# A minibinder against NH(3)-dependent NAD(+) synthetase

The target was an NH(3)-dependent NAD(+) synthetase from unclassified bacteria.

Target sequence: MAAQHCGAFIKDTLERSGLDRLILGLSGGIDSAVSAGLAVRALGPDKVRGVMMPYTSSSAESLTDALAVAQTLGMETETVNIAPMADAFLRDIPADALLRRGNIMARCRMVVLYDCSARDGALVLGTGNRTESLLGYTTLFGDSACALNPLARLYKTEVRLLSAWLGLPDSVLTKAPSADLWPGQSDEQELGFTYTEVDELLHAMVDRRLDAAALRAAGFAADFIRTVSARVRAMAFKRQPIPVAEFAGRLDPDPDLVRAQDPVQDPDQDPDQEKGKDKDGGFH

Starting binder sequence: MSNEEKFEEAKKKDEEYEKLIKELEKLLKSGKPLSEEQMEELLKLHYDLIEFKLERRLVKAAYKKGDEKAGDEYAKKRDKLFKKLKKLLKKLSQ

Predicted complex (target, then binder):
Amino acid sequence: MAAQHCGAFIKDTLERSGLDRLILGLSGGIDSAVSAGLAVRALGPDKVRGVMMPYTSSSAESLTDALAVAQTLGMETETVNIAPMADAFLRDIPADALLRRGNIMARCRMVVLYDCSARDGALVLGTGNRTESLLGYTTLFGDSACALNPLARLYKTEVRLLSAWLGLPDSVLTKAPSADLWPGQSDEQELGFTYTEVDELLHAMVDRRLDAAALRAAGFAADFIRTVSARVRAMAFKRQPIPVAEFAGRLDPDPDLVRAQDPVQDPDQDPDQEKGKDKDGGFH
Amino acid sequence: MSNEEKFEEAKKKDEEYEKLIKELEKLLKSGKPLSEEQMEELLKLHYDLIEFKLERRLVKAAYKKGDEKAGDEYAKKRDKLFKKLKKLLKKLSQ
Repeated sequence: MAAQHCGAFIKDTLERSGLDRLILGLSGGIDSAVSAGLAVRALGPDKVRGVMMPYTSSSAESLTDALAVAQTLGMETETVNIAPMADAFLRDIPADALLRRGNIMARCRMVVLYDCSARDGALVLGTGNRTESLLGYTTLFGDSACALNPLARLYKTEVRLLSAWLGLPDSVLTKAPSADLWPGQSDEQELGFTYTEVDELLHAMVDRRLDAAALRAAGFAADFIRTVSARVRAMAFKRQPIPVAEFAGRLDPDPDLVRAQDPVQDPDQDPDQEKGKDKDGGFH
Repeated sequence: MSNEEKFEEAKKKDEEYEKLIKELEKLLKSGKPLSEEQMEELLKLHYDLIEFKLERRLVKAAYKKGDEKAGDEYAKKRDKLFKKLKKLLKKLSQ
């Protein structure tokens, strides 16, 4: 069901794009590992490339874990240290501006990944799950930037199940995924909530559309409901397409736009040579 | 049967339901599926277990509130899920 659906989704998306390979960032975390595993299972290891993008503060453990994932899946990797590009920007940003610095690093990784995409003719494979998307644990135009994402509708707890099936290294499976949900890791675990509890509440709130009164009546704690629902509402902007002004008579193209009803040939199609004719108002 | 009687009946089933939930959660935590079919079954089990846990909560909440129609609808879903989850547990424990 879900694994077969993800594989079909990956194949269909590539087919519509006219490309046949994928590229993604490998962080050593469980989400990138599972996304890579699904892609390799769907396409084979020769069609999927991992890019490891360490920064100066990146742990040796994260790089080791990313390499272990690639080895398990039989996929090729490359390493692009982002410190030179990131430090050019970060040197004037206070060391304690952690959110700004993290967002800059995520966007530097996006730049590297999309250059690799253009170089290799590959679609960028997303790695974000539904739990992270709903809670806004993403950087817009950073780690959230992708051409397709097989995990976006799967909760964190479901991603863990897929990782076990894919035979991913135990170090990735056991890596503190609960710590990634809340800043201030161990204190929040002692006072707060597990991924299982969060995903159950998100399912009830988002998928079953229960309001706060119904959630409380069902036995969810009031502080838990308030904290999670406030976060989901505050982060809605990260889950929406860029808002655009709408005008009457302006539509999105039909996916079948300009398809001939005839099967396989366009006798009027010339190879390659019409390029120099356009133009275009090529203004820049 | 009154809503209070239905609420108490739902409570009596809690021990049986919690036993099933614990067994299924253990299976989900320790499961290492060897095939795509087994993986699909574990994901379906996970979804159905989340739904079952929620429907149990909603059954008791509705009857306690006196909303018999909602309670009966939730109870039908809960009972269907209970049978389905017992069948899956038996299948996946082999």

All structures and effects on binding described here were computed, and none was measured.

## Helix 2 opposite target Ala204 and Ala217

The first mutant, Ala61Gln, was predicted to diminish binding sharply. Ala61, toward the far end of the binder's second helix, rested against target Ala217, and glutamine kept that contact without adding another. A long polar side chain may have been a poor fit against a small methyl group, although the contacts alone did not account for so large a loss. The starting design remained the parent sequence.

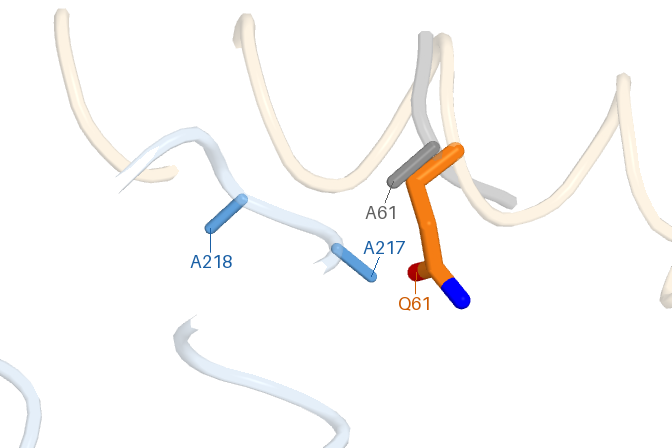
Ala61Gln near target Ala217 and Ala218, with the old side chain in gray, the new one in orange and target residues in blue. These views use one predicted model apiece and draw its polar contacts as dashes; only those that persist from model to model count as bonds in the text.

Leu54Ile was computed to be favorable. Leucine at this helix 2 position had touched target Ala204, Arg208 and Leu210, whereas isoleucine lay against Ala204 and Ala218. Nearby, the binder's Glu51 gained packing with target Arg208, and its Leu58 with Ala217. Farther away, binder His46 traded a hydrogen bond to target Thr157 for simple packing and lost touch with Leu161. Leucine and isoleucine are the same size but branch at different carbons, so the gain probably came from a shape that seated the helix better. Ile54 entered the parent sequence.

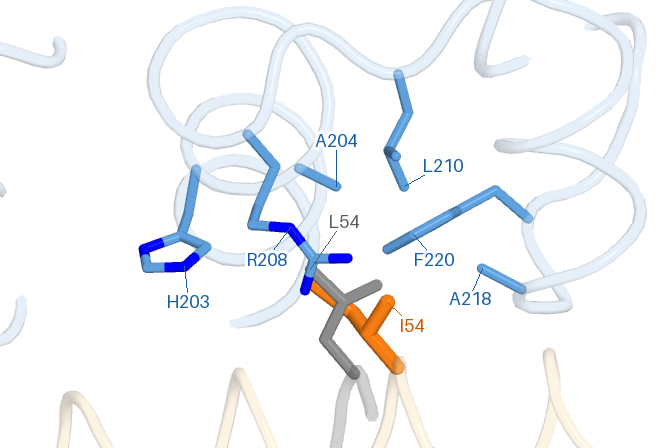
Leu54Ile among target His203, Ala204, Arg208, Leu210, Ala218 and Phe220.

With Leu58Ala, predicted affinity was much lower. One helical turn beyond Ile54, the leucine had covered target Ala217 and Ala218, while alanine made no lasting contact. Binder Glu40 also lost a hydrogen bond to the backbone of target Ala3, though His46 regained its bond to target Thr157. Alanines project very little from a surface, so the binder presumably had to supply the reach to bury them. Leu58 stayed.

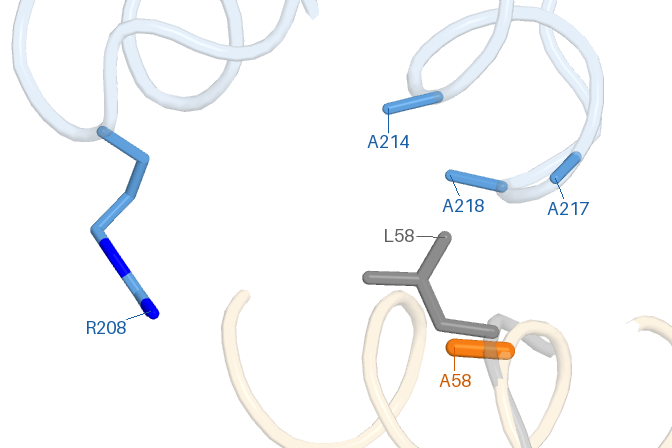
Leu58Ala with target Arg208, Ala214, Ala217 and Ala218.

## Around target Trp165

Met39Tyr was expected to hurt. Near the start of helix 2, methionine had nestled against target Ala3, Leu162 and Trp165. Tyrosine kept the latter two and reached Leu161 in place of Ala3. Some neighbors gained contacts, but binder Pro33 came away from target Trp165, and binder Glu40 lost its packing with Ala2 and its bond to the Ala3 backbone. The rigid ring may have been too bulky to fit this hydrophobic patch without displacing its surroundings. The replacement was dropped.

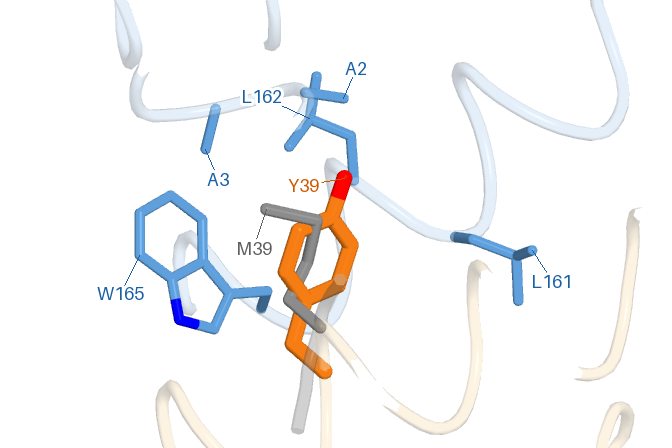
Met39Tyr beside target Ala2, Ala3, Leu161, Leu162 and Trp165.

Ser35Val was also computed to be unfavorable. In the loop leading into helix 2, the backbone of Ser35 had formed a hydrogen bond to target Trp165. Valine had no persistent contact, and binder Glu36 also left Trp165 as packing shifted along the helix. Since the lost bond belonged to the backbone, the side chain likely acted indirectly. A hydroxyl just ahead of a helix can cap its first turn, and valine has none to offer. Serine was retained.

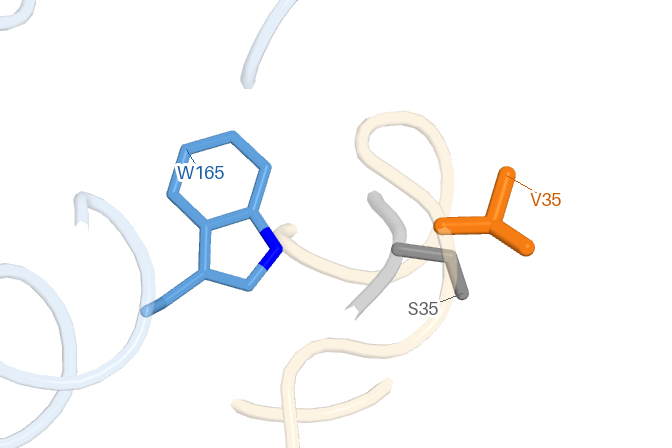
Ser35Val next to target Trp165.

## Helix 2 along target residues 204 to 219

Predicted affinity was lower for Leu58Val. Valine still touched target Ala217 and Ala218, just as leucine had, so a change of partners could not explain the result. Being shorter and less comfortable in a helix, valine may have made those contacts less well. The parent sequence kept Leu58.

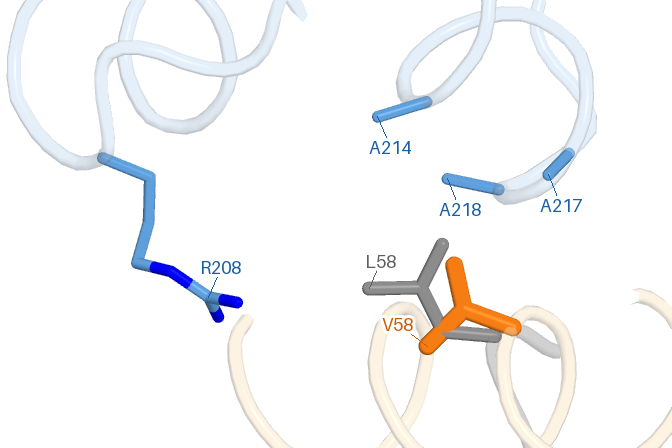
Leu58Val facing target Arg208, Ala214, Ala217 and Ala218.

Ile54Val was predicted to diminish binding greatly. Isoleucine had sat against target Ala204 and Ala218, but valine only grazed Ala204, Arg208 and Leu210. A new contact between binder His46 and target Leu161 did not make up for it. Valine branches as isoleucine does but is one carbon shorter, which suggested that the site needed length as well as shape. Ile54 was kept.

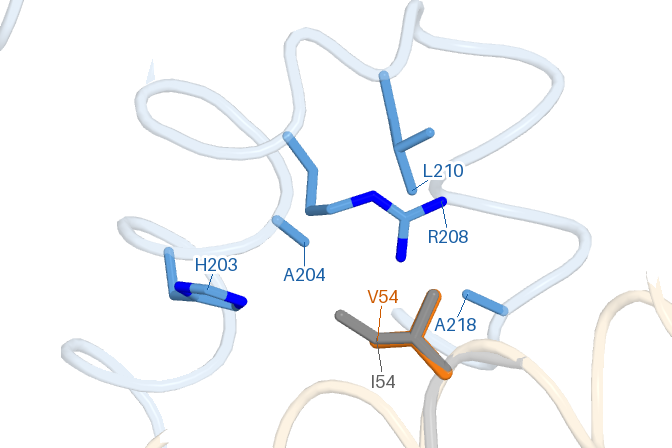
Ile54Val with target His203, Ala204, Arg208, Leu210 and Ala218.

Arg57Asn was expected to help. In the parent sequence, this helix 2 arginine lay across target Ala218 and Gly219, where a target helix gives way to a loop. Asparagine gave up Gly219, stayed against Ala218 and formed a hydrogen bond to its backbone. Helix ends often expose carbonyl oxygens, and a short amide can plausibly bond to one with less loss of freedom than a long, flexible arginine. Asn57 was carried forward alongside Ile54.

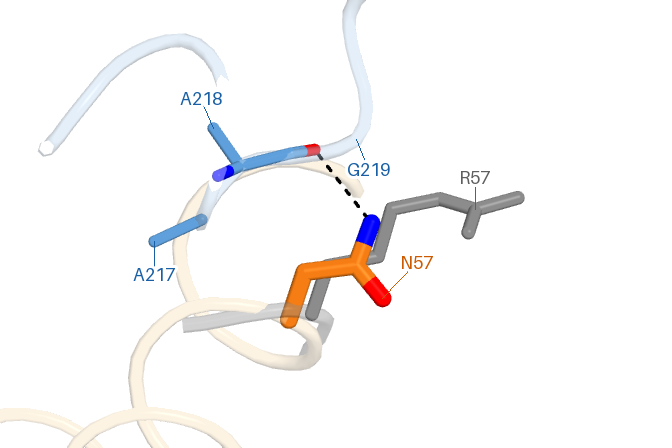
Arg57Asn near target Ala217, Ala218 and Gly219.

## The binder's loop and helices 1 and 2

Ser35Thr left predicted affinity essentially unchanged. In the updated parent sequence, this loop serine only brushed target Trp165, and threonine did the same. Threonine resembles valine in shape but keeps a hydroxyl, so its tolerance fitted the capping idea, although the two were tried in different parent sequences. Ser35 remained.

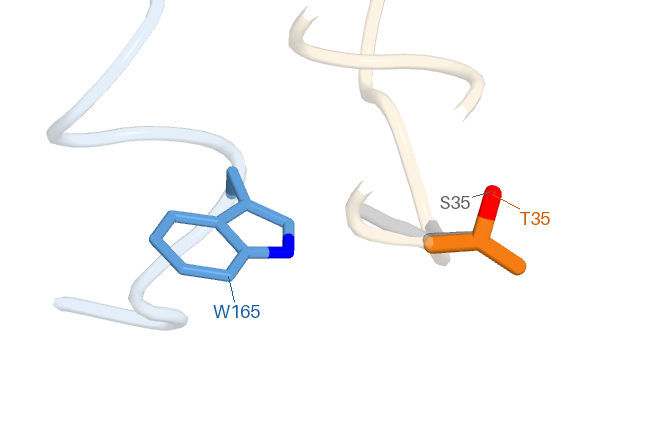
Ser35Thr beside target Trp165.

Leu58Val, tried again now that Asn57 was present, was computed to be strongly unfavorable. Leucine had again covered target Ala217 and Ala218, but the mutant could not be placed on the target with confidence, so its contacts could not be interpreted. The direction agreed with both earlier attempts to shorten this side chain, and leucine stayed.

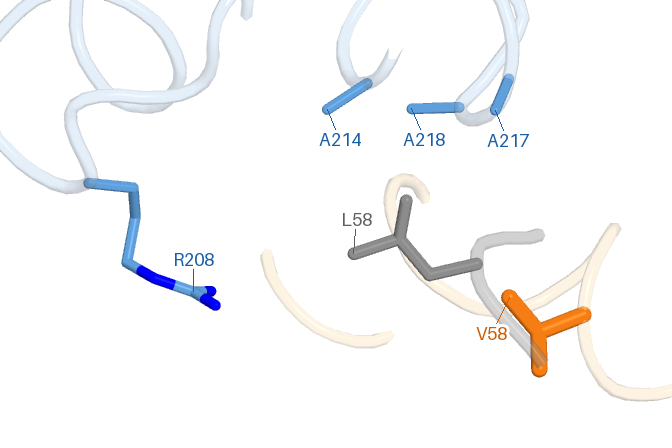
Leu58Val in the Asn57 background, with target Arg208, Ala214, Ala217 and Ala218.

Ser30Arg was expected neither to help nor to hurt. At the end of helix 1, neither serine nor the much longer arginine held a contact with the target. The new charge apparently found no partner, and it was not adopted.

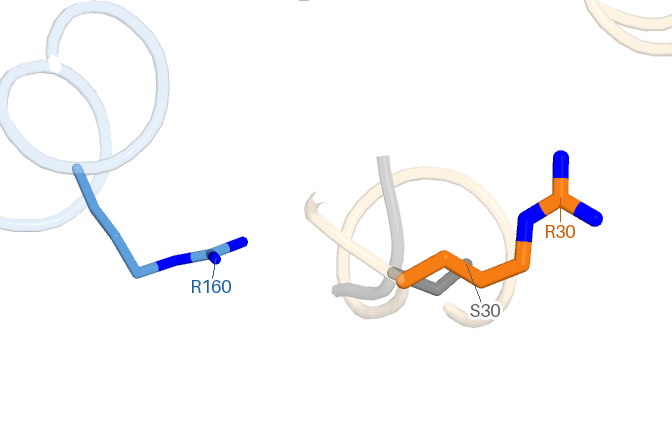
Ser30Arg and target Arg160.

For Glu51Gln, predicted affinity was lower. Midway along helix 2, glutamate had formed a hydrogen bond to target His203 and a salt bridge with Arg208, while lying against both. Glutamine formed hydrogen bonds to both but lost the salt bridge and the packing with His203. Binder Pro33 also slipped off target Ala164. Because the two side chains are nearly identical in shape, the comparison pointed to the negative charge as the useful feature. Glu51 was retained.

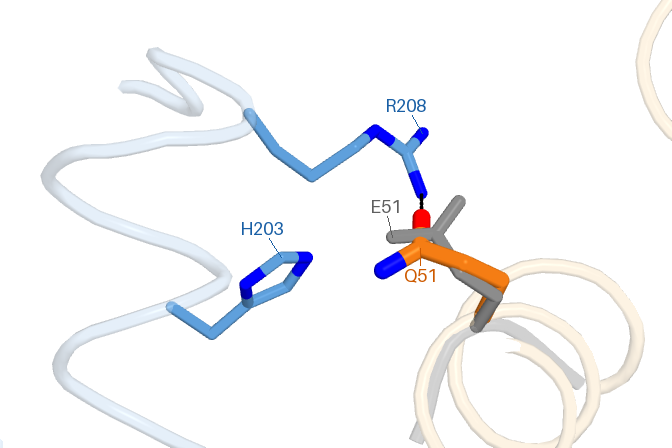
Glu51Gln with target His203 and Arg208.

## Target Leu161, Ala217 and the target's N-terminus

Leu28Glu was computed to be roughly neutral. This helix 1 leucine only skimmed target Leu161, as did glutamate. Among other small shifts, the binder's loop exchanged the contacts of Pro33 with target Ala164 and Trp165 for one between Leu34 and Trp165. Position 28 was probably exposed enough to accept a charge. The parent sequence did not change.

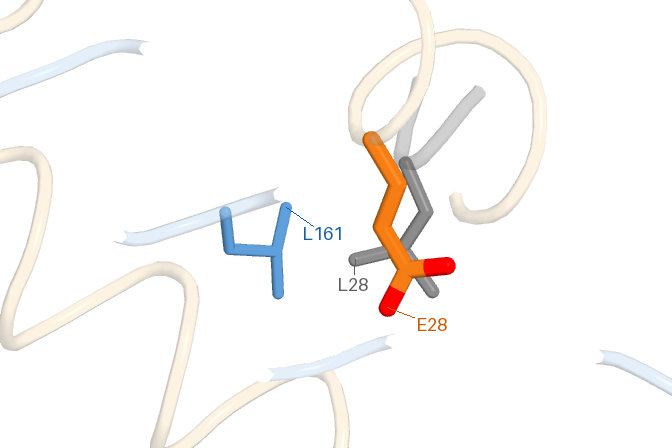
Leu28Glu near target Leu161.

Leu43Asn was predicted to diminish binding. From helix 2, leucine had pressed against target Glu158 and Leu161, while asparagine was left with only a glancing contact to Leu161. Binder Met39 picked up that leucine, but Pro33 and His46 lost their packing with target Ala164 and Thr157, respectively. A shorter, polar side chain likely left this largely nonpolar surface poorly covered, with no hydrogen bond in return. Leu43 stayed.

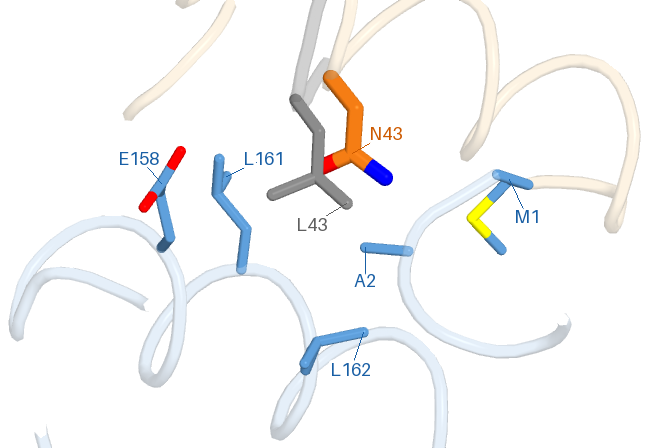
Leu43Asn among target Met1, Ala2, Glu158, Leu161 and Leu162.

Ala61Leu was expected to hurt. Leucine touched target Ala217 just as alanine had, but binder Leu58 lost its contact with Ala218. With both a polar and a nonpolar replacement now disfavored here, size seemed the likeliest problem: a larger residue may have propped this end of helix 2 away from the target. Alanine was kept.

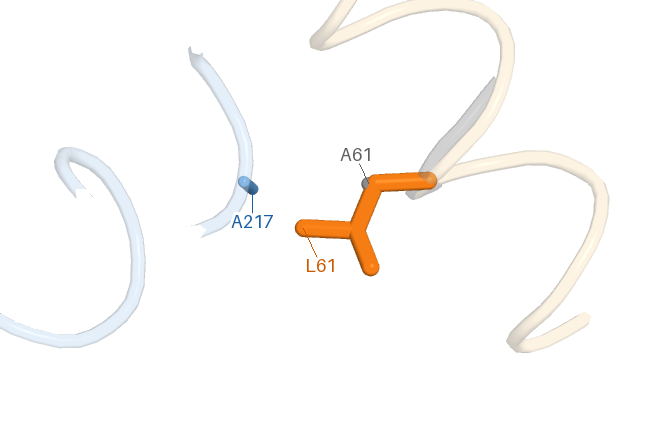
Ala61Leu against target Ala217.

Glu40Gly made little difference to predicted affinity. Early in helix 2, glutamate had lain against target Met1 and Ala2 and formed hydrogen bonds to the backbone of Ala2 and Ala3. Glycine made only faint contact with Met1. Elsewhere, binder Ser35 recovered its backbone bond to target Trp165 and Leu43 reached target Leu162, while His46 left Thr157. Either the gains offset the losses, or bonds to an exposed chain end were worth little. Glu40 remained.

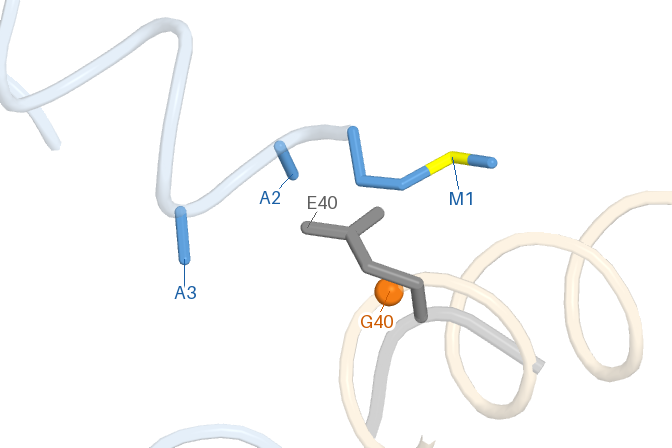
Glu40Gly at target Met1, Ala2 and Ala3.

Met39Leu was predicted to boost binding. Methionine had touched target Leu162 and Trp165, and leucine added Leu161. The binder's loop also resettled: Pro33 released target Ala164 and Trp165, while Leu34 came against Leu161 and Ala164 and formed a backbone-to-backbone hydrogen bond with Ala164. A salt bridge between binder Glu36 and target Arg41 was lost. Tyrosine had also reached Leu161, so that contact alone was an unlikely explanation. More probably, compact leucine filled the patch while leaving the loop room to close in. Leu39 joined the parent sequence.

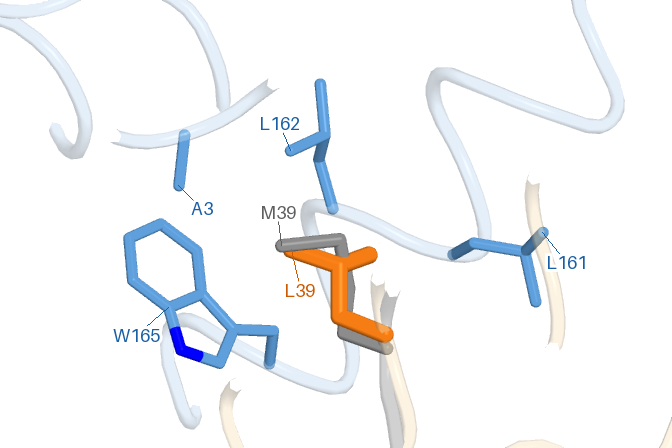
Met39Leu with target Ala3, Leu161, Leu162 and Trp165.

## The interface as a whole

The best design combined Met39Leu, Leu54Ile and Arg57Asn. Its predicted affinity was much higher than that of the starting design, and its interface was modelled with confidence.

Final binder sequence: MSNEEKFEEAKKKDEEYEKLIKELEKLLKSGKPLSEEQLEELLKLHYDLIEFKIERNLVKAAYKKGDEKAGDEYAKKRDKLFKKLKKLLKKLSQ

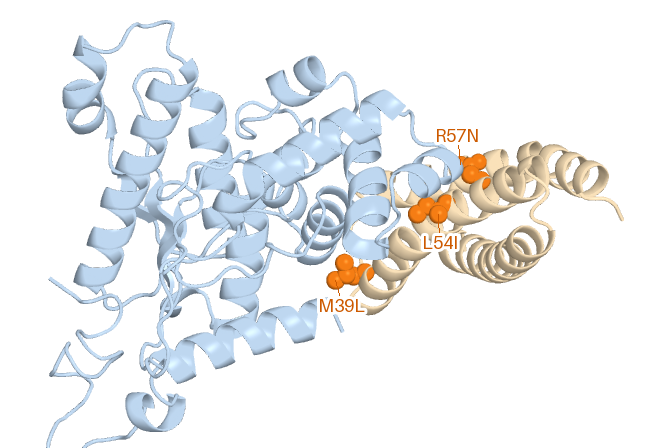
The final complex, with the target in pale blue, the binder in pale orange and side chains that differ from the start as orange spheres.

The predictions favored a binder whose second helix spanned two largely hydrophobic patches. The patch around target Leu161, Leu162 and Trp165 was best served by leucines at binder positions 39 and 43, with loop residue Leu34 alongside. The patch formed by target Ala204, Ala217 and Ala218 called for carefully matched sizes: isoleucine at 54, leucine at 58 and a small alanine at 61.

Among the binder's polar positions, the predictions favored a negative charge at 51, facing target His203 and Arg208, and a short amide at 57 for the Ala218 backbone. Serine or threonine suited position 35. Binder Lys53 and Glu55 formed modelled salt bridges with target Glu200 and Arg208, but were never varied. Positions 28, 30 and 40 each tolerated the one replacement tried.

The changes to avoid, according to the predictions, were shortening 54 or 58, enlarging 61, neutralizing 51, and placing a bulky ring at 39, a small polar residue at 43 or valine at 35.